# A nanobody against a lactose-specific PTS IIA component

The target is the lactose-specific IIA component of a phosphotransferase system (PTS) from Erysipelotrichales.

Target sequence: MKENNVDTEITQVAMQIILHAGDARTQLEKALGEAEDGNFHKVDQLMEEARDNIILAHNSQTALIQEEARGNHHEFSMLFTHAQDTMMTIQCELRITQHIIKILRRL

Starting nanobody, numbered sequentially along the chain: DVQLVESGGGLVQPGGSLRLSCAASESIVSKHGMAWYRQGPGEQRELVAVITPEGETYYADSVKGRFTISRDNAKNMVYLLMSNLRPEDTAVYYCNRGPRDPWGQGTQVTVSS

Predicted structure:
Amino acid sequence: MKENNVDTEITQVAMQIILHAGDARTQLEKALGEAEDGNFHKVDQLMEEARDNIILAHNSQTALIQEEARGNHHEFSMLFTHAQDTMMTIQCELRITQHIIKILRRL
Amino acid sequence: DVQLVESGGGLVQPGGSLRLSCAASESIVSKHGMAWYRQGPGEQRELVAVITPEGETYYADSVKGRFTISRDNAKNMVYLLMSNLRPEDTAVYYCNRGPRDPWGQGTQVTVSS
Repeated sequence: MKENNVDTEITQVAMQIILHAGDARTQLEKALGEAEDGNFHKVDQLMEEARDNIILAHNSQTALIQEEARGNHHEFSMLFTHAQDTMMTIQCELRITQHIIKILRRL
Repeated sequence: DVQLVESGGGLVQPGGSLRLSCAASESIVSKHGMAWYRQGPGEQRELVAVITPEGETYYADSVKGRFTISRDNAKNMVYLLMSNLRPEDTAVYYCNRGPRDPWGQGTQVTVSS
């Protein structure tokens, strides 16, 4: 195990991002399903939980950036790159899902 | 609330294998990312392995190639197959949906000659 934990930290953060982003996707899909069925009383809670998970994923990435700015450099990681792509995709899904829900409420 | 119960730990010699099990009280393993964590003596809990709802798997560098996470959606079970165990794998192992659920009691894995 590395004594300074630099490489271990990037892998831990990448896996954290993937977990939080995955939970957000699940919550967004459930919120859309509830909205399609007209059950809007559940939608707001699910969207807030999804937003909270996306914030947690983003903050994990931000913490690594702040460590690098303080001189704690890390090497390129294909896993971390994948985690970032996953997070950005699901962040986009949040914005689109919010608009779809607004449309469904007016129907 | 979801309850997660870990089992399958034990004492094993270096190079040995164990399979850990995680039983969920609700039908959640197909709908959420599931993870195994471990906490060694005097250490913080760390992620070991992740399986996404889509079935993709990810591993900590220290266990990649030796550990395999899997699940059985019908039984609501998550597994961790540990091969080629080393003394540094000694820890209490926990499963969780990320740190959202209360932690279970964990299952102790001790790798010692």

All structures and binding effects described here are computed predictions, not laboratory measurements.

## CDR3 and CDR1

The variant combining R97L, G98M and P99D scores below the starting design, which remains the incumbent. In CDR3, Met98 settles against target Asp23, but Leu97 gives up arginine's faint contact with that residue, and Asp99, like proline, only grazes target His20. Binder Ala35 also loses target Leu19. No single mutation can be blamed.

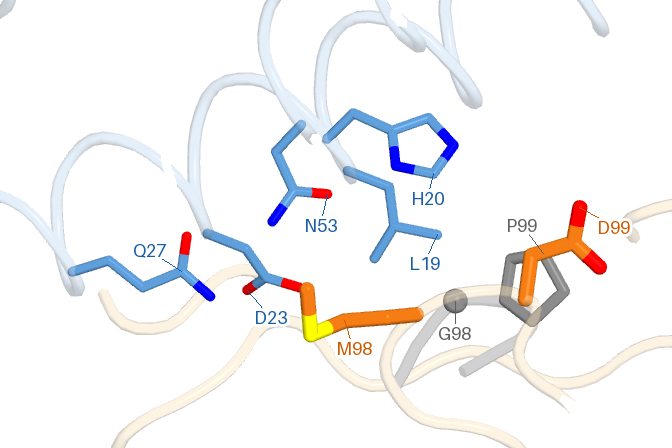
G98M and P99D near target Leu19, His20 and Asp23, with old side chains in gray, new ones in orange and target residues in blue. Each close-up shows one of several predicted models, with close polar atoms joined by dashes; the text goes by what most predictions agree on, which may be fewer bonds.

P99E alone leaves the ranking about level and is not kept. Proline's marginal contact with target His20 disappears and glutamate finds no steady partner, suggesting that this position contributes little.

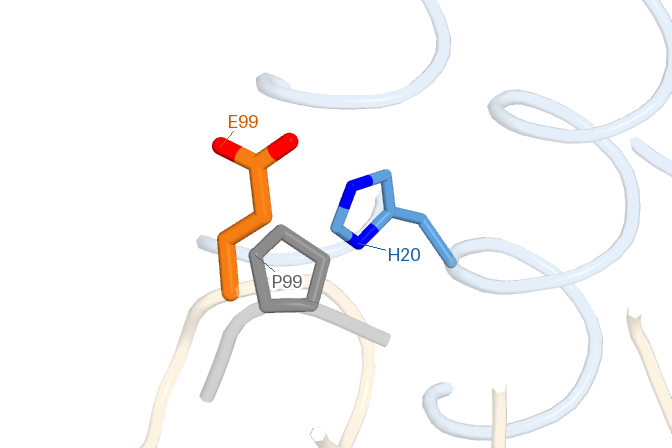
P99E beside target His20.

K31L, in CDR1, also scores level with the incumbent. The backbone hydrogen bond from Lys31 to target Thr26 gives way to glancing contacts with Thr26 and Lys30, apparently at little cost. Lysine stays.

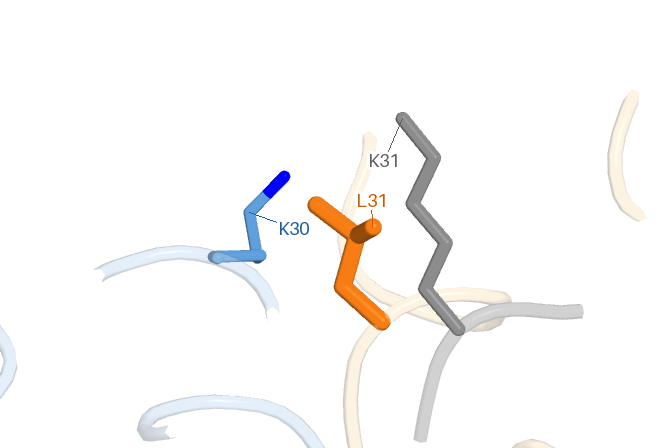
K31L beside target Lys30.

Together, S30A, G98N and P99E are predicted to bind better, and this variant becomes the incumbent. Where Gly98 only brushed target Leu19, Asn98 rests against Leu19 and Asp23 and hydrogen-bonds to His20 and Asp23. An amide can both donate and accept hydrogen bonds, which suits these polar neighbors. Ala30 and Glu99 make no steady contact, and binder Ala35 loses Leu19. Asn98 is therefore the likeliest source of the gain, although G98N is not tested alone.

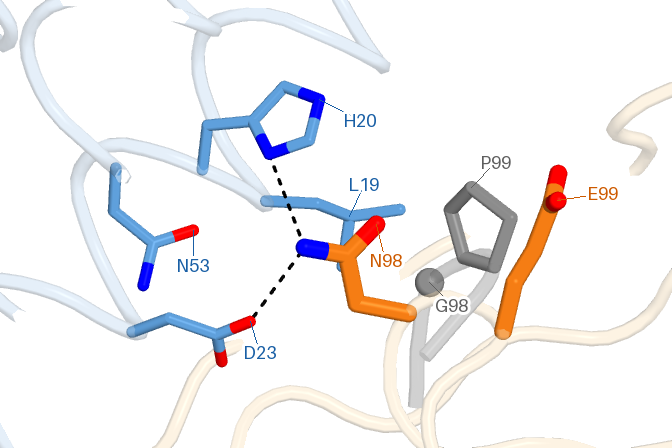
G98N and P99E near target Leu19, His20, Asp23 and Asn53.

## Around target Ile18, Leu19 and Asp23

G33N, in CDR1, makes no clear difference to the ranking and is set aside. Glycine scarcely reaches target Leu19, whereas asparagine lies against it and hydrogen-bonds to the backbone of Ile18. Framework Leu47 meanwhile loses its packing with target Gln16, which may offset the gain.

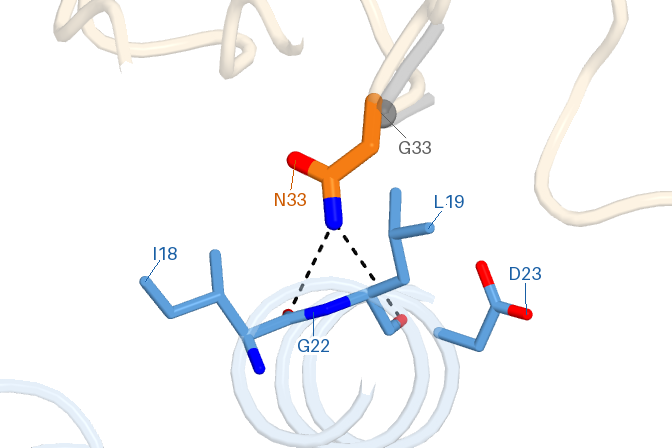
G33N among target Ile18, Leu19, Gly22 and Asp23.

With N98R, predicted binding is far worse. Arginine keeps the hydrogen bond to target His20 but loses the one to Asp23, and forms no salt bridge despite its charge. Binder Leu47 and Val50 both come away from target Leu19, so the longer side chain may disturb the neighboring hydrophobic contacts.

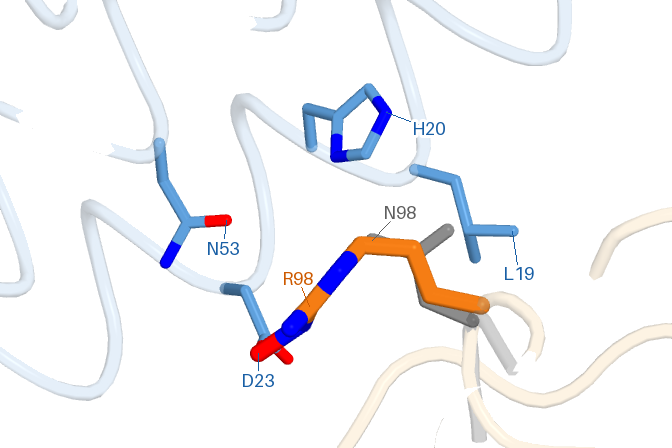
N98R near target Leu19, His20 and Asp23.

Y58M, in CDR2, ranks about the same as the incumbent and is not adopted. Tyr58 covers target Met15, Ile18, Leu79 and His82 and hydrogen-bonds to His82. Methionine gives up His82 but keeps the nonpolar partners and adds Ala14, suggesting that hydrophobic coverage matters most here. The Leu47 contact with target Leu19 and the Asn98 hydrogen bond to target Asp23 also lapse without evident penalty.

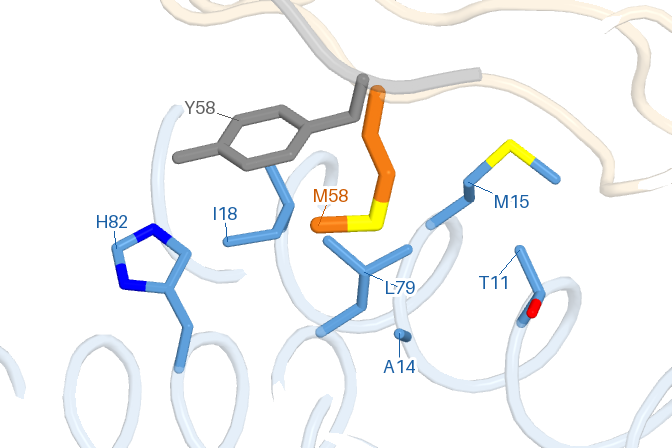
Y58M among target Ala14, Met15, Ile18, Leu79 and His82.

The G33W variant scores below the incumbent. Tryptophan lies against target Ile18 and Gly22, and binder Ala35 regains Leu19. These added contacts do not explain the decline, though a bulky ring may fit poorly where the loop had only glycine.

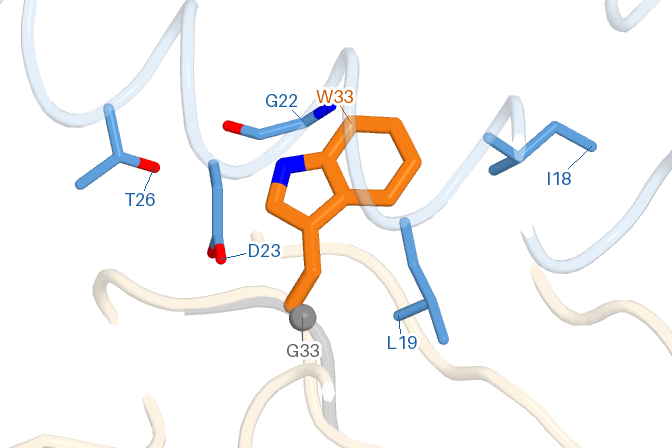
G33W near target Ile18, Leu19 and Gly22.

For R100H, in CDR3, predicted binding is essentially unchanged. The salt bridge to target Asp23 becomes a hydrogen bond, so a full positive charge seems dispensable at this position. Arg100 is retained.

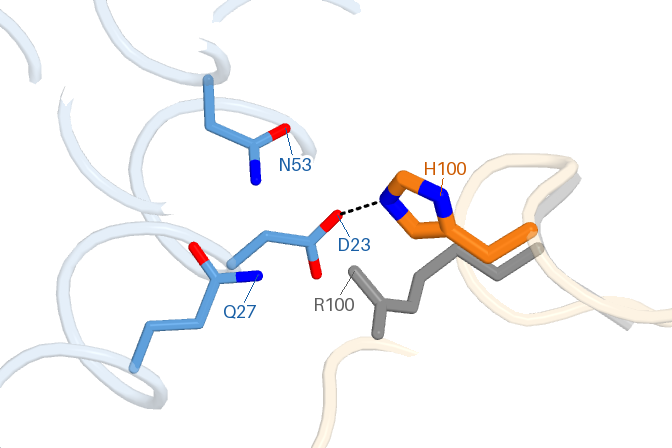
R100H near target Asp23, Gln27 and Asn53.

N98M ranks far worse than the incumbent. Methionine touches target Asp23 and Asn53 but loses Leu19, and it cannot replace the amide's hydrogen bonds to His20 and Asp23. As with arginine, a longer side chain seems a poor substitute for the compact fit of asparagine.

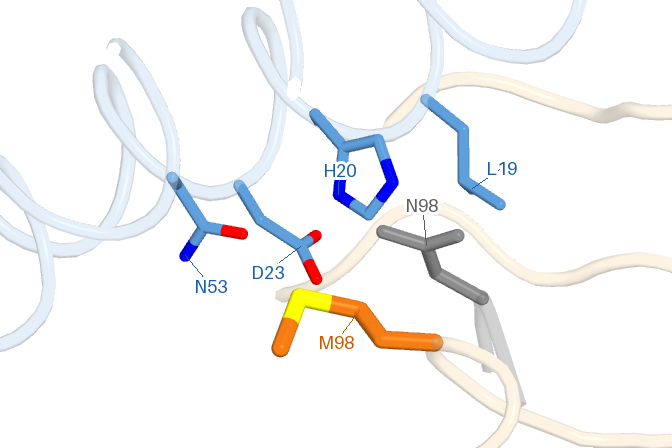
N98M near target Leu19, His20, Asp23 and Asn53.

## CDR2 and the neighboring CDR1 loop

Y58K is predicted to bind worse. Lysine still reaches target Ile18 and Leu79 but loses Met15 and His82, while binder Leu47 loses Leu19. New contacts from binder Gly33, Pro53 and Asn98 do not compensate. Since methionine is tolerated here, the likely cost is poorer coverage of Met15 and a charge beside a nonpolar patch.

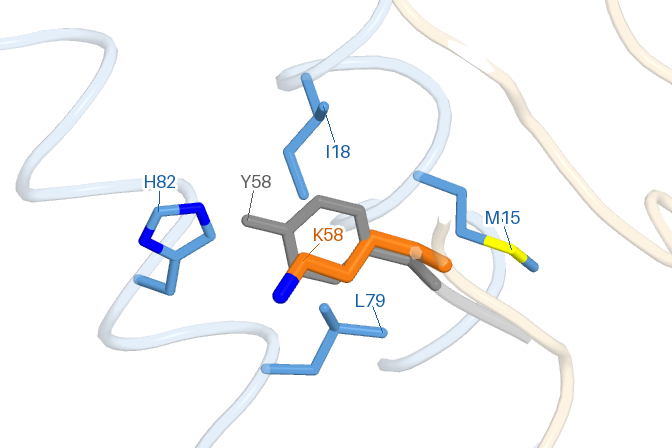
Y58K among target Met15, Ile18, Leu79 and His82.

T52V scores on a par with the incumbent and is dropped. Threonine and valine are similar in shape, and each only skims target Ile18, so exchanging a hydroxyl for a methyl changes little.

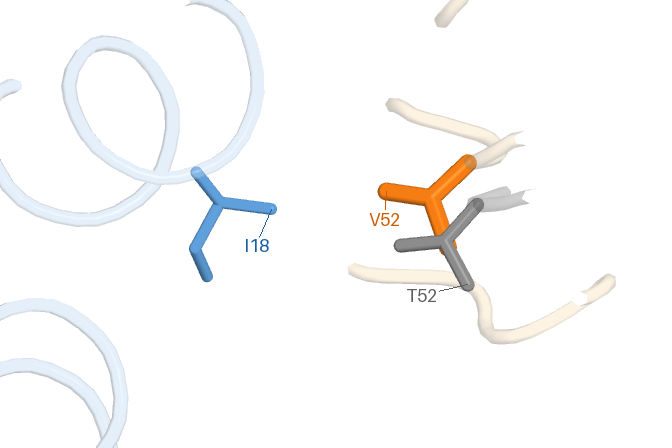
T52V beside target Ile18.

H32Y ranks better and is carried forward into the incumbent. In CDR1, His32 makes only slight contact with target Thr26, while Tyr32 lies across Asp23 and Thr26 and hydrogen-bonds to Lys30. The larger ring and its hydroxyl plausibly span this stretch of helix better, and here the gain belongs to a single mutation.

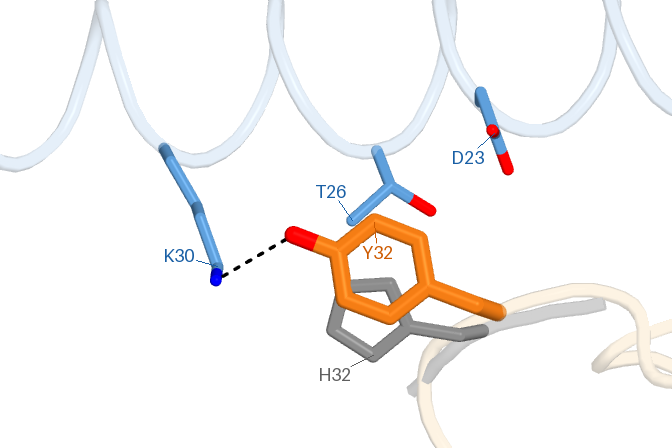
H32Y near target Asp23, Thr26 and Lys30.

The combination of G33Y, T52S and E56L scores below this new incumbent. Tyr33 meets target Ile18 and Gly22, while Ser52 and Leu56 lose weak contacts with Ile18 and His82, respectively. Binder Ala35 regains Leu19, but Tyr58 loses Met15 and Glu54 comes close to the like-charged target Glu29. Target Asp23 also loses its packing with Tyr32 and the salt bridge it has with Arg97 in the incumbent. The ring at position 33 is a suspect, but its effect is not isolated.

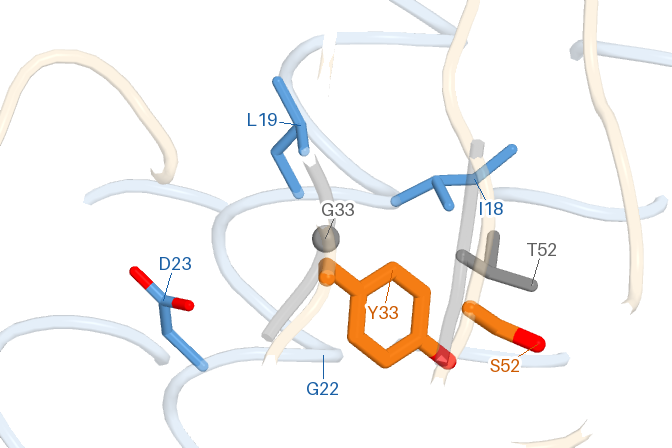
G33Y and T52S near target Ile18, Leu19, Gly22 and Asp23.

## Where the loops meet target Gly22 to Thr26

A variant carrying K31Q, E54W and N98M ranks far worse. It cannot be placed reliably on the target, so its contacts are unknown. The mutations remove the side chains that form a salt bridge with target Arg25 (Glu54) and hydrogen bonds with His20 and Asp23 (Asn98). N98M is very costly alone, and the share of the other mutations is unclear.

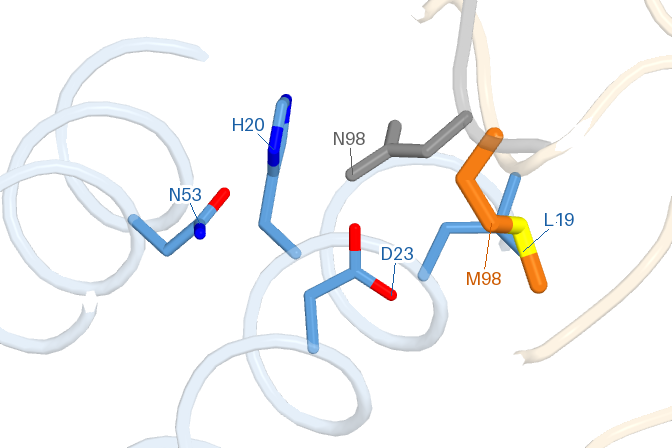
N98M near target Leu19, His20 and Asp23, with the variant laid onto the earlier design's pose.

G33F is predicted to bind far worse than the incumbent. Phenylalanine presses against target Ile18, Leu19 and Gly22, where glycine only grazes Leu19 and Asp23. As in the variant containing Tyr33, binder Tyr32 and Arg97 lose their interactions with Asp23. An aromatic ring here seems to gain local contact at the expense of a better overall fit.

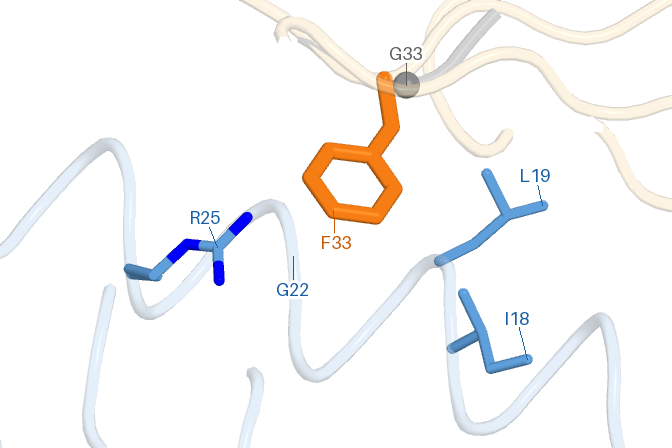
G33F near target Ile18, Leu19, Gly22 and Arg25.

With E54A, N98Q and E99Y, the design scores far below the incumbent. Ala54 loses the salt bridge to target Arg25, and Tyr99 finds no steady partner. Gln98, one methylene longer than asparagine, hydrogen-bonds to target Asp23 and Asn53 but gives up the His20 hydrogen bond and the Leu19 contact. A new backbone hydrogen bond from Gly33 to Asp23 does not make up the difference. Changes at either position 54 or 98 could account for the fall.

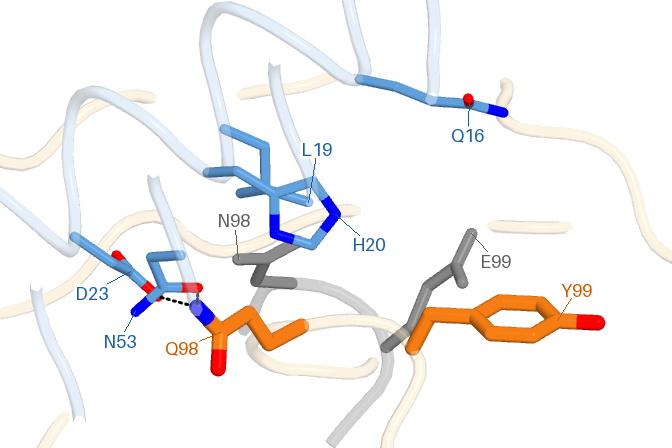
N98Q and E99Y near target Gln16, Leu19, His20, Asp23 and Asn53.

## The interface as a whole

The best design carries S30A, H32Y, G98N and P99E. It ranks far better than the start, and its interface is predicted with confidence.

Final sequence: DVQLVESGGGLVQPGGSLRLSCAASESIVAKYGMAWYRQGPGEQRELVAVITPEGETYYADSVKGRFTISRDNAKNMVYLLMSNLRPEDTAVYYCNRNERDPWGQGTQVTVSS

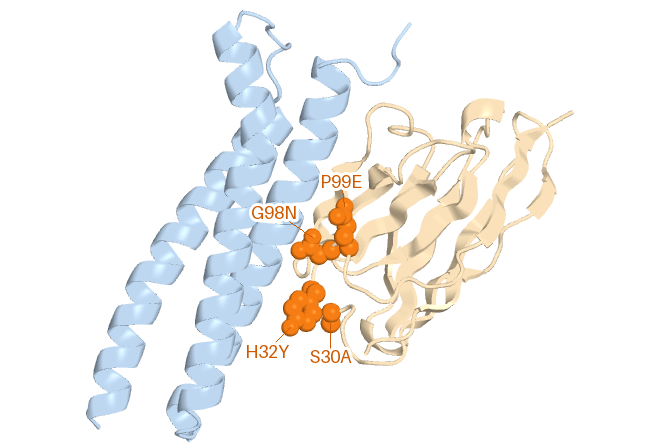
The final complex, with the target in pale blue, the binder in pale orange and the side chains that differ from the start as orange spheres.

The predictions favor a binder that covers the target's nonpolar helical surface and meets the adjacent polar residues with well-fitting partners. Binder Leu47 and Val50 cover target Met15 and Leu19, and Tyr58 extends the coverage to Ile18, Leu79 and His82. Position 58 appears to need a large, hydrophobic side chain, since methionine serves about as well as tyrosine and lysine does not.

Around target Asp23, the predictions favor a short amide at binder position 98, hydrogen-bonding to His20 and Asp23, and tyrosine at position 32, reaching across Thr26 to Lys30. In the final model, Arg97 forms a salt bridge with target Asp23, Glu54 forms one with Arg25, and Asp61 hydrogen-bonds to Thr11, though none is tested by a single mutation.

Binder positions 31, 52, 99 and 100 tolerate the single substitutions tried. The changes to avoid, on these predictions, are longer side chains at 98, aromatic rings at 33 and lysine at 58, even when they bring new contacts.